Q: The target is an archaeal protein of the YbhB/YbcL family, a Raf kinase inhibitor-like protein, and the binder is a 94-residue minibinder.

Target sequence: MKLKSKDFEDNSNIPSEFTCDGRDVSPQLSWEDVPAETKSFALSVTDPDAPMGTWIHWLVHDIPKDIRTVEQGGLPEGAKQVENDFRMKEYGGPCPPSGTHRYIFTVYALDVEHLEGVNKRNFFDKVREHTLDKAVLKGLYKRK

Starting binder sequence: QREKIEEVIKRLAKYMKQFFPEASLEEIEEALRELVENGDVTKEGFKRVMDAFAEKYGFPSADKHFRLESENMWELLEYVVVGGGDADDWFKLR

In silico complex, binder last:
Amino acid sequence: MKLKSKDFEDNSNIPSEFTCDGRDVSPQLSWEDVPAETKSFALSVTDPDAPMGTWIHWLVHDIPKDIRTVEQGGLPEGAKQVENDFRMKEYGGPCPPSGTHRYIFTVYALDVEHLEGVNKRNFFDKVREHTLDKAVLKGLYKRK
Amino acid sequence: QREKIEEVIKRLAKYMKQFFPEASLEEIEEALRELVENGDVTKEGFKRVMDAFAEKYGFPSADKHFRLESENMWELLEYVVVGGGDADDWFKLR
Repeated sequence: MKLKSKDFEDNSNIPSEFTCDGRDVSPQLSWEDVPAETKSFALSVTDPDAPMGTWIHWLVHDIPKDIRTVEQGGLPEGAKQVENDFRMKEYGGPCPPSGTHRYIFTVYALDVEHLEGVNKRNFFDKVREHTLDKAVLKGLYKRK
Repeated sequence: QREKIEEVIKRLAKYMKQFFPEASLEEIEEALRELVENGDVTKEGFKRVMDAFAEKYGFPSADKHFRLESENMWELLEYVVVGGGDADDWFKLR
């Protein structure tokens, strides 16, 4: 699989409009080279550089198997969101207190149509159990 | 117990320094030691320390990430100092 965005390139700066310094909306994402057995996708956004360890910015699962794109500020129909570390069920943008942080966007191709009983604590374990393939897009952000 | 308290103070100082990069680790550690020594390990006491550093170093204290991480830091401090727990165990429960 490959994951990319129209809004930033891998290992490059995330525009401020997708961060707490701007509109705080999710960037456009698209993926390709999907395993034929795929029954759904999951999506995560994390900051491994946060003060107390990995900060969860966005958790999504049950993305339908025919979806290849998520629009700016959008969510595919049928997808479900999980509470993140901002205590919200929606994308929270980069907001590093200092320095340049990495923001890891990951798409997972899953061998099941739905995940049941998903919460912040079990999301990655449940996704890993069912992952056929995954792809990463890394963004960088430093506050103005 | 004393070793656990010193260890969590050093951990918290590193986390706080990301919000206040111009503060020295020594300055932050001393503020946290005073909190413990004065018997003021309360949510309000810790918030006063965080708010004082935010004011001194010009960090916007209303920032949502700052408020949420301040709550996490307080919970860790309370778990170790009041509860007698190990910091590593707190991270497993989070």

What is the site like?

A: It is mostly loops, including the target's P51, M52, F86, R87 and P97, with W55 on a strand. The binder's helix 1 lies against P51, M52 and P97, helix 4 covers M52, W55, F86 and R87, and helix 5 also meets M52. All structures and outcomes here are a model's predictions, untested by experiment.

Q: What does L68A do in the binder's helix 4?

A: Predicted binding is reduced. Leucine rests against the target's W55, F86 and R87, whereas alanine reaches only W55. New contacts elsewhere, including a salt bridge from binder K64 to target D24, apparently cannot make up for the lost nonpolar bulk.

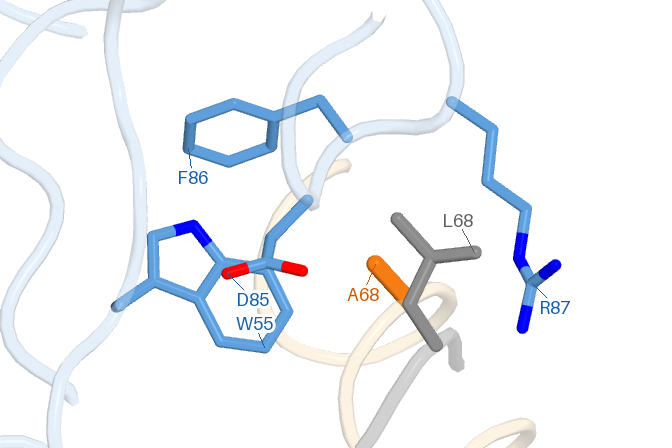
L68A beside target W55, F86 and R87, with the old side chain gray, the new one orange and target residues blue. Throughout, dashed lines are the polar contacts of just the one model drawn; some don't hold up in repeat predictions, and the text doesn't count them.

Q: What about A62E/L68F?

A: This candidate is far less likely to bind, by the model, and has no reliable placement on the target. Binder A62, in a loop, has no stable contact to lose. Phenylalanine may be too bulky for the leucine's spot, but the added charge could also be responsible.

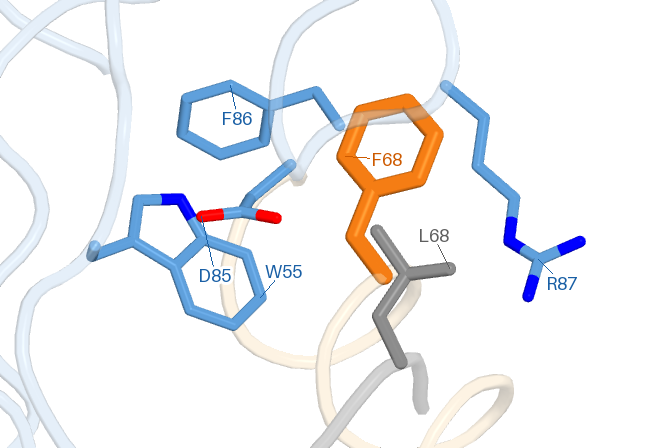
L68F with target W55, D85, F86 and R87.

Q: How does Y15H fare in helix 1?

A: Predicted affinity decreases sharply. The tyrosine lies against the target's P51 and M52, and with histidine the model cannot settle on a binding arrangement. The more polar ring may suit this patch poorly.

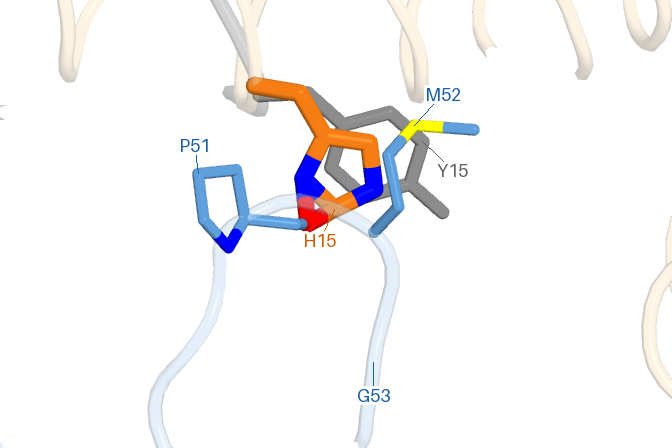
Y15H with target P51, M52 and G53.

Q: And Y15H/F91Y?

A: The pair is expected to hurt, though less than Y15H alone. H15 keeps the tyrosine's contacts with target P51 and M52 and hydrogen-bonds to the P51 backbone. In helix 5, Y91 only grazes M52, which F91 sits against. The contacts don't explain why F91Y softens the loss.

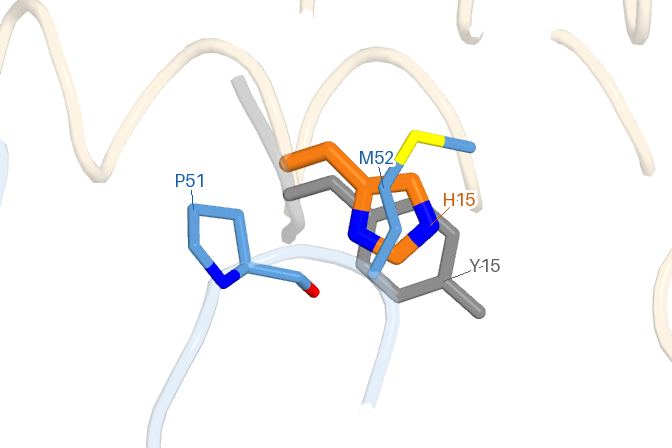
Y15H with target P51 and M52.

Q: What happens with Y15D?

A: Predicted binding is improved, and this becomes the baseline, the design that further mutations build on. Aspartate still touches the target's P51 and M52, while binder Q18 gains hydrogen bonds to target H101 and the D49 backbone. The shorter side chain may let helix 1 settle differently, though the histidine results show that shrinking it is not enough.

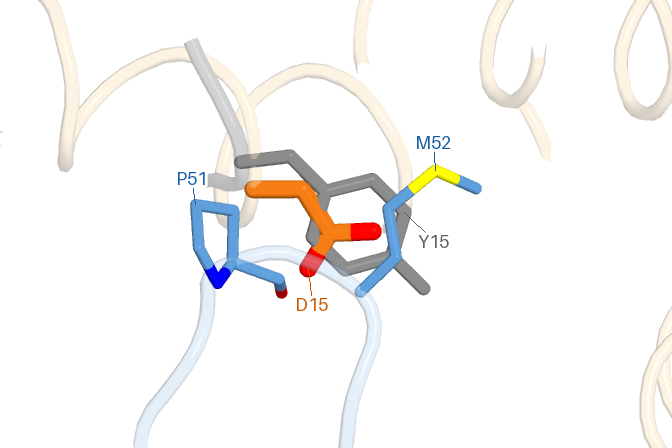
Y15D with target P51 and M52.

Q: From there, what does D15T/K64N do?

A: It is computed to be strongly unfavorable, with no dependable complex. In the baseline, D15 meets target P51 and M52, while K64 in helix 4 leans on target F86 and hydrogen-bonds to its backbone. Both patches change together, so neither mutation can be singled out.

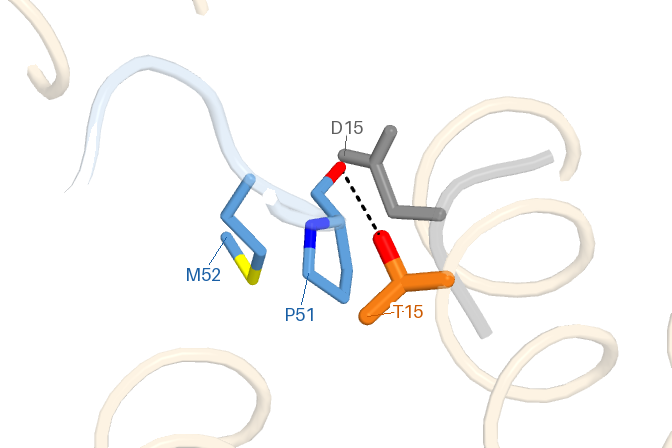
D15T with target P51 and M52.

Q: How about L68G/E71Q?

A: Predicted binding is greatly reduced, and the binder's position becomes uncertain. Glycine removes the side chain covering target W55, F86 and R87 and tends to destabilize helices. Glutamine removes the charge behind binder E71's salt bridge to R87. Either could matter.

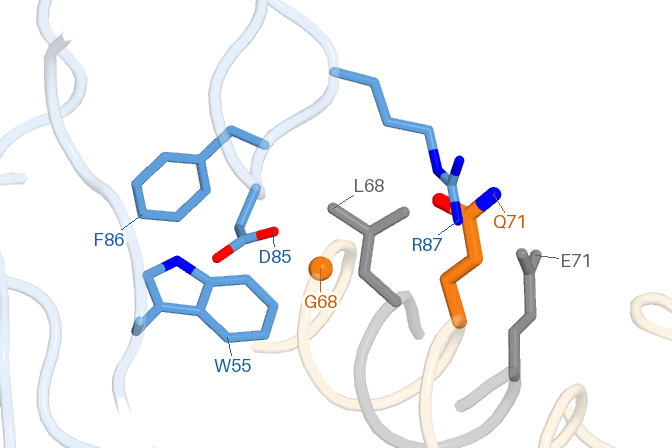
L68G/E71Q with target W55, D85, F86 and R87.

Q: What is the effect of F19L in helix 1?

A: It is expected to hurt badly. F19 lies against the target's P51 and P97, and with leucine no convincing complex emerges. Aromatic faces pair well with proline rings, a fit that a branched side chain probably cannot reproduce.

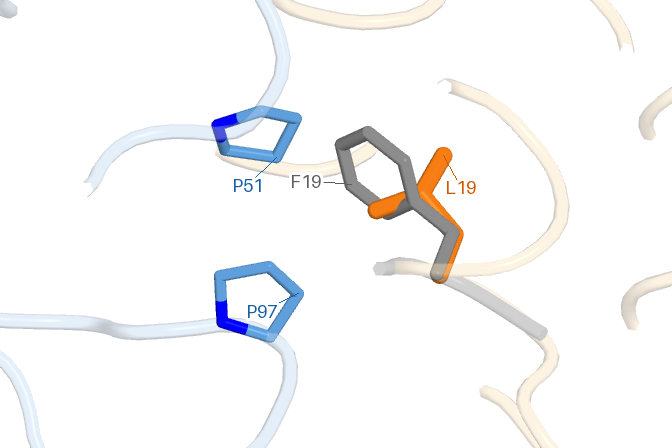
F19L with target P51 and P97.

Q: And F19W/M73S?

A: By the model, this candidate is much less likely to bind, and it cannot be placed reliably. Tryptophan may be too large for F19's position against the prolines, while serine in helix 4 probably gives up M73's contact with target M52. Their effects can't be separated.

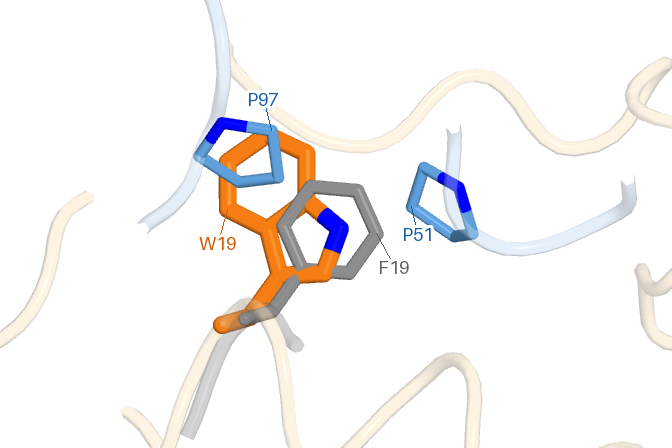
F19W, overlaid on the baseline's pose, with target P51 and P97.

Q: What comes of R11L/K64F?

A: Predicted affinity decreases steeply, leaving no trustworthy arrangement. R11 in helix 1 only brushes target M52, whereas K64 touches target F86 and bonds to its backbone. Losing that bond is a plausible cause, but both mutations replace a charge with a hydrophobic group, and neither is tried alone.

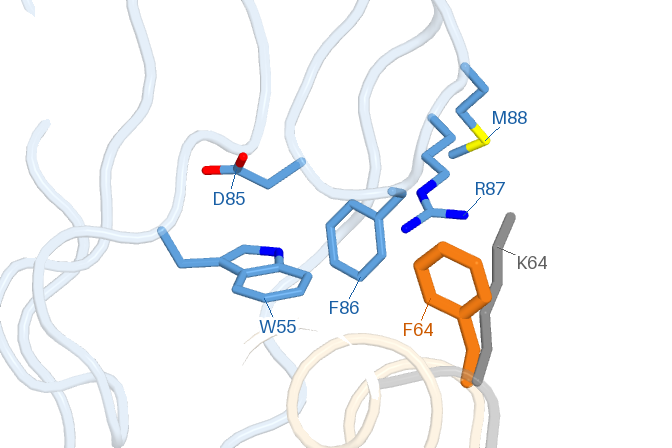
K64F, overlaid on the baseline's pose, with target W55, F86, R87 and M88.

Q: What does L12I do in helix 1?

A: It is computed to be very unfavorable. L12's faint contact with target M52 disappears, and binder K64 loses its hydrogen bond to the F86 backbone, although binder H65 gains contact with target C95. Isoleucine branches close to the backbone and may disturb helix packing; the contacts alone hardly explain so large an effect.

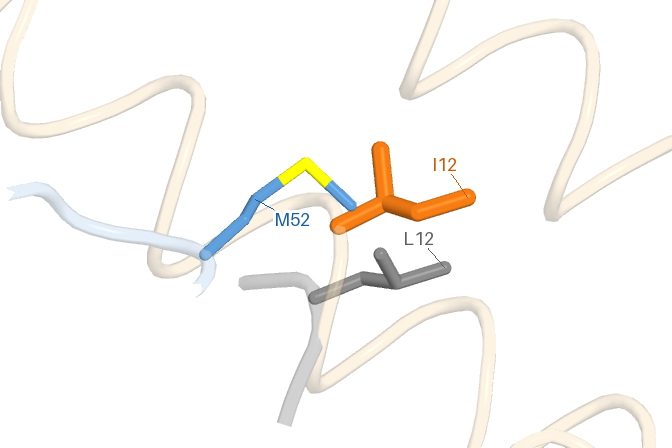
L12I with target M52.

Q: And R94K, at the binder's C terminus?

A: Predicted binding is essentially unchanged, so the baseline keeps arginine. R94 skims target D85, and lysine skims target R121 instead. Keeping the charge at such a marginal contact seems to matter little.

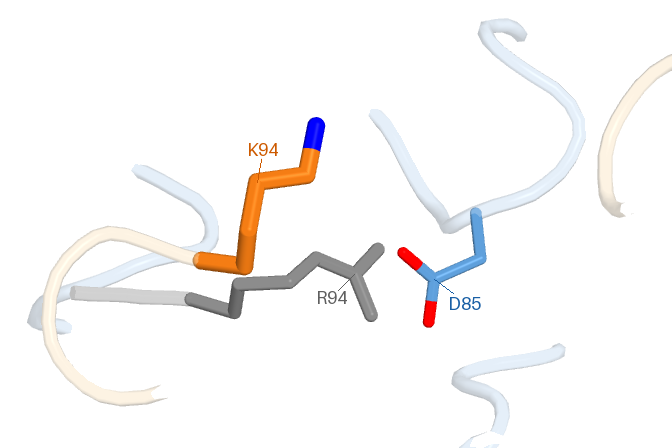
R94K with target D85.

Q: How does P21Y/L68F turn out?

A: Predicted binding is strongly reduced, with no well-defined complex. Binder P21 has only a glancing contact with target S98, though it may shape its own loop. Both candidates carrying L68F fare badly, which suggests crowding near target W55 and F86 without isolating that mutation.

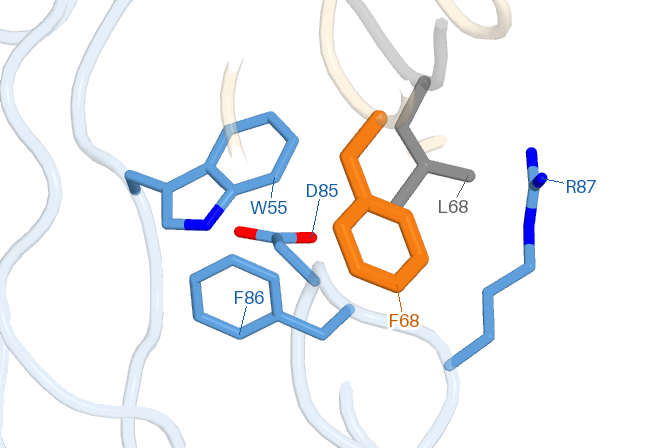
L68F with target W55, D85, F86 and R87.

Q: What about Q18M/E69V?

A: Predicted affinity increases, and both mutations join Y15D in the baseline. In helix 1, M18 gives up the hydrogen bonds to target D49 and H101, adds contact with A50 alongside P51, and keeps its backbone bond to S98. In helix 4, V69 retains target W55 but trades glutamate's contact and hydrogen bond with M52 for contact with P51.

Binder L12 now rests on M52 and D15 bonds to the M52 backbone, while K64 loses its packing against F86. Nonpolar side chains plausibly suit this nonpolar stretch of loop, but the credit belongs to the pair.

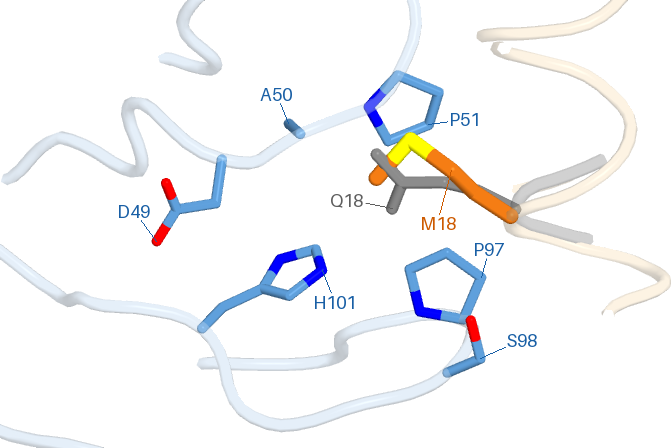
Q18M with target D49, A50, P51, S98 and H101.

Q: What does M18H do to that baseline?

A: It is expected to hurt. Histidine keeps the contact with target P51 and the backbone bond to S98 but loses A50, perhaps because a rigid ring cannot follow the loop as methionine does. Binder R94 also comes near the like-charged target K120.

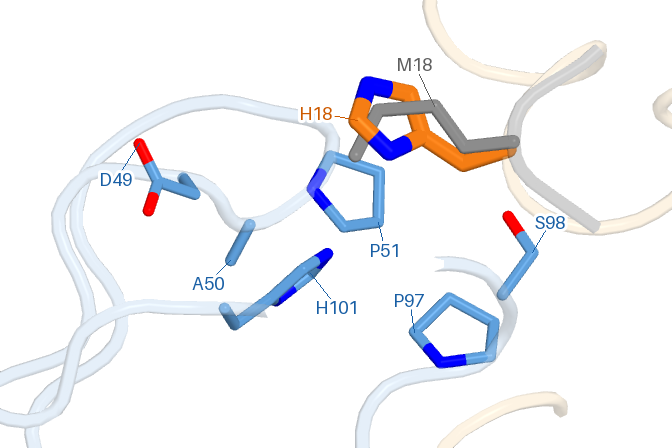
M18H with target A50, P51, S98 and H101.

Q: And F91D/R94L?

A: The model makes this candidate far less likely to bind. F91's contact with target M52 and R94's salt bridge to target D85, present in this baseline, both vanish. Binder L12 and W90 also leave M52, suggesting that the hydrophobic cluster around it loosens. A salt bridge gained between binder D63 and target R143 does not compensate.

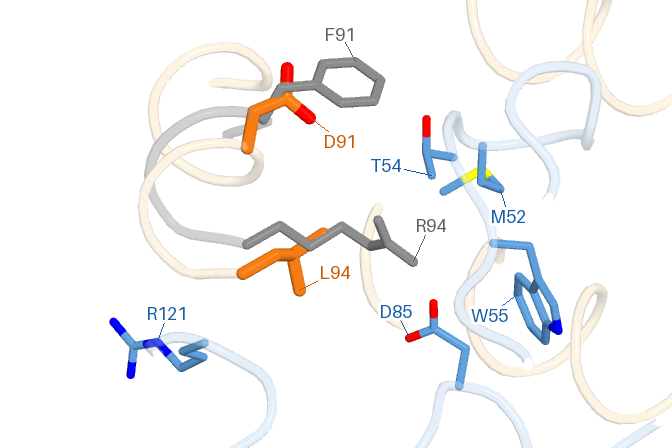
F91D/R94L with target M52, W55, D85 and R121.

Q: How does L68M fare?

A: Predicted binding is greatly reduced. Yet methionine touches target W55, F86 and R87 just as leucine does, and binder D63 gains the salt bridge to R143, so the contacts don't explain it. Leucine's particular shape may be what fits here.

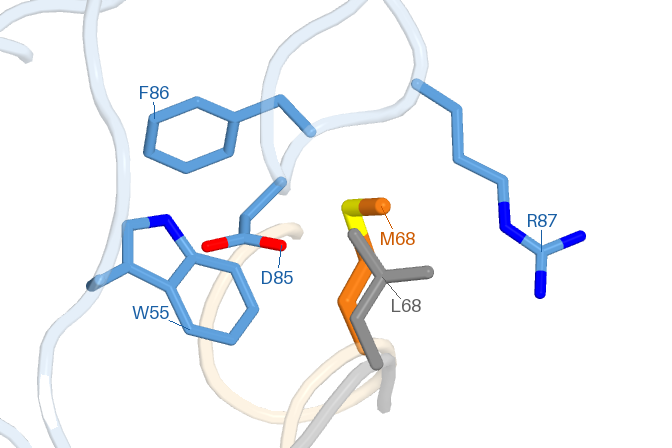
L68M with target W55, D85, F86 and R87.

Q: What happens with D63S/H65Y?

A: It is computed to be favorable, and both mutations enter the baseline. Loop position 63 has no stable target contact before or after. In helix 4, Y65 keeps histidine's contacts with target W55 and F86, loses the hydrogen bond to the C95 backbone and reaches P97. The larger ring spanning these residues is a likely reason, though a contribution from D63S can't be excluded.

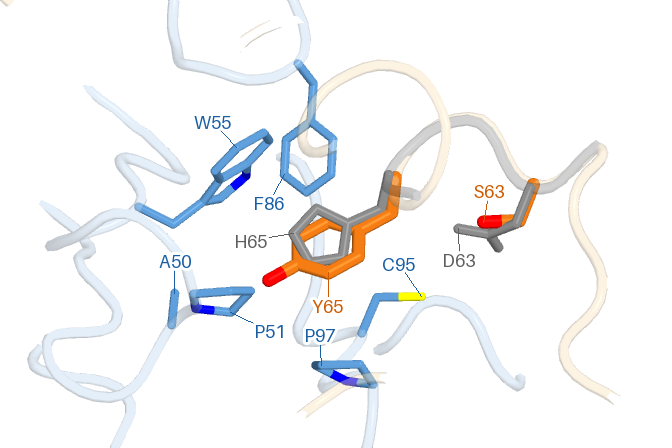
D63S/H65Y with target W55, F86, C95 and P97.

Q: Which design comes out best overall?

A: The one carrying Y15D/Q18M/D63S/H65Y/E69V. Its predicted binding is much improved over the start, and the model is confident in its interface.

Final binder sequence: QREKIEEVIKRLAKDMKMFFPEASLEEIEEALRELVENGDVTKEGFKRVMDAFAEKYGFPSASKYFRLVSENMWELLEYVVVGGGDADDWFKLR

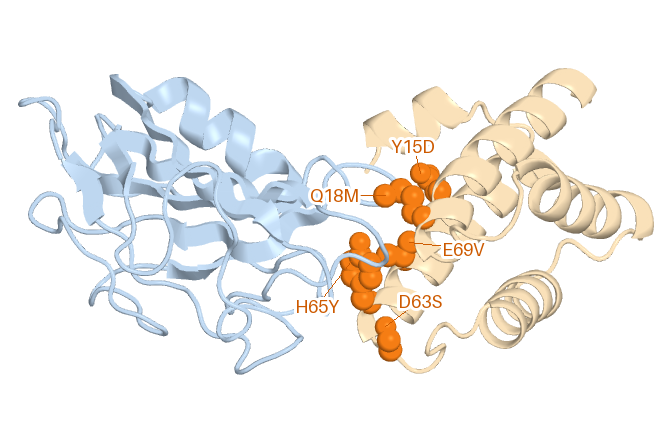
The whole final complex, with the target pale blue, the binder pale orange and the side chains of Y15D/Q18M/D63S/H65Y/E69V as orange spheres.

Q: So what does this target want from a binder?

A: The predictions favor closely fitted, mostly nonpolar cover. Target M52 is surrounded by the binder's L12, N72, M73, L76, W90 and F91, with D15, the best residue tried at its position, bonding to the M52 backbone. Around target A50, P51 and P97, they favor flexible methionine at binder position 18 and phenylalanine at 19.

Over target W55 and F86, the preferred arrangement has leucine at 68 and tyrosine at 65, with a small nonpolar valine at 69 bridging W55 and P51; the evidence for Y65 and V69 comes only from paired mutations. Polar contacts complete the patch, with binder K64 bonding to the F86 backbone and E71 pairing with R87.

The predictions argue against replacing L68, even with methionine, and against isoleucine at 12, leucine at 19 or histidine at 15 or 18. Less directly, they disfavor serine at 73, aspartate at 91 and removing the charges at 64 and 71. Shape appears to matter as much as hydrophobicity, since even conservative swaps at 12, 19 and 68 sharply reduce predicted binding.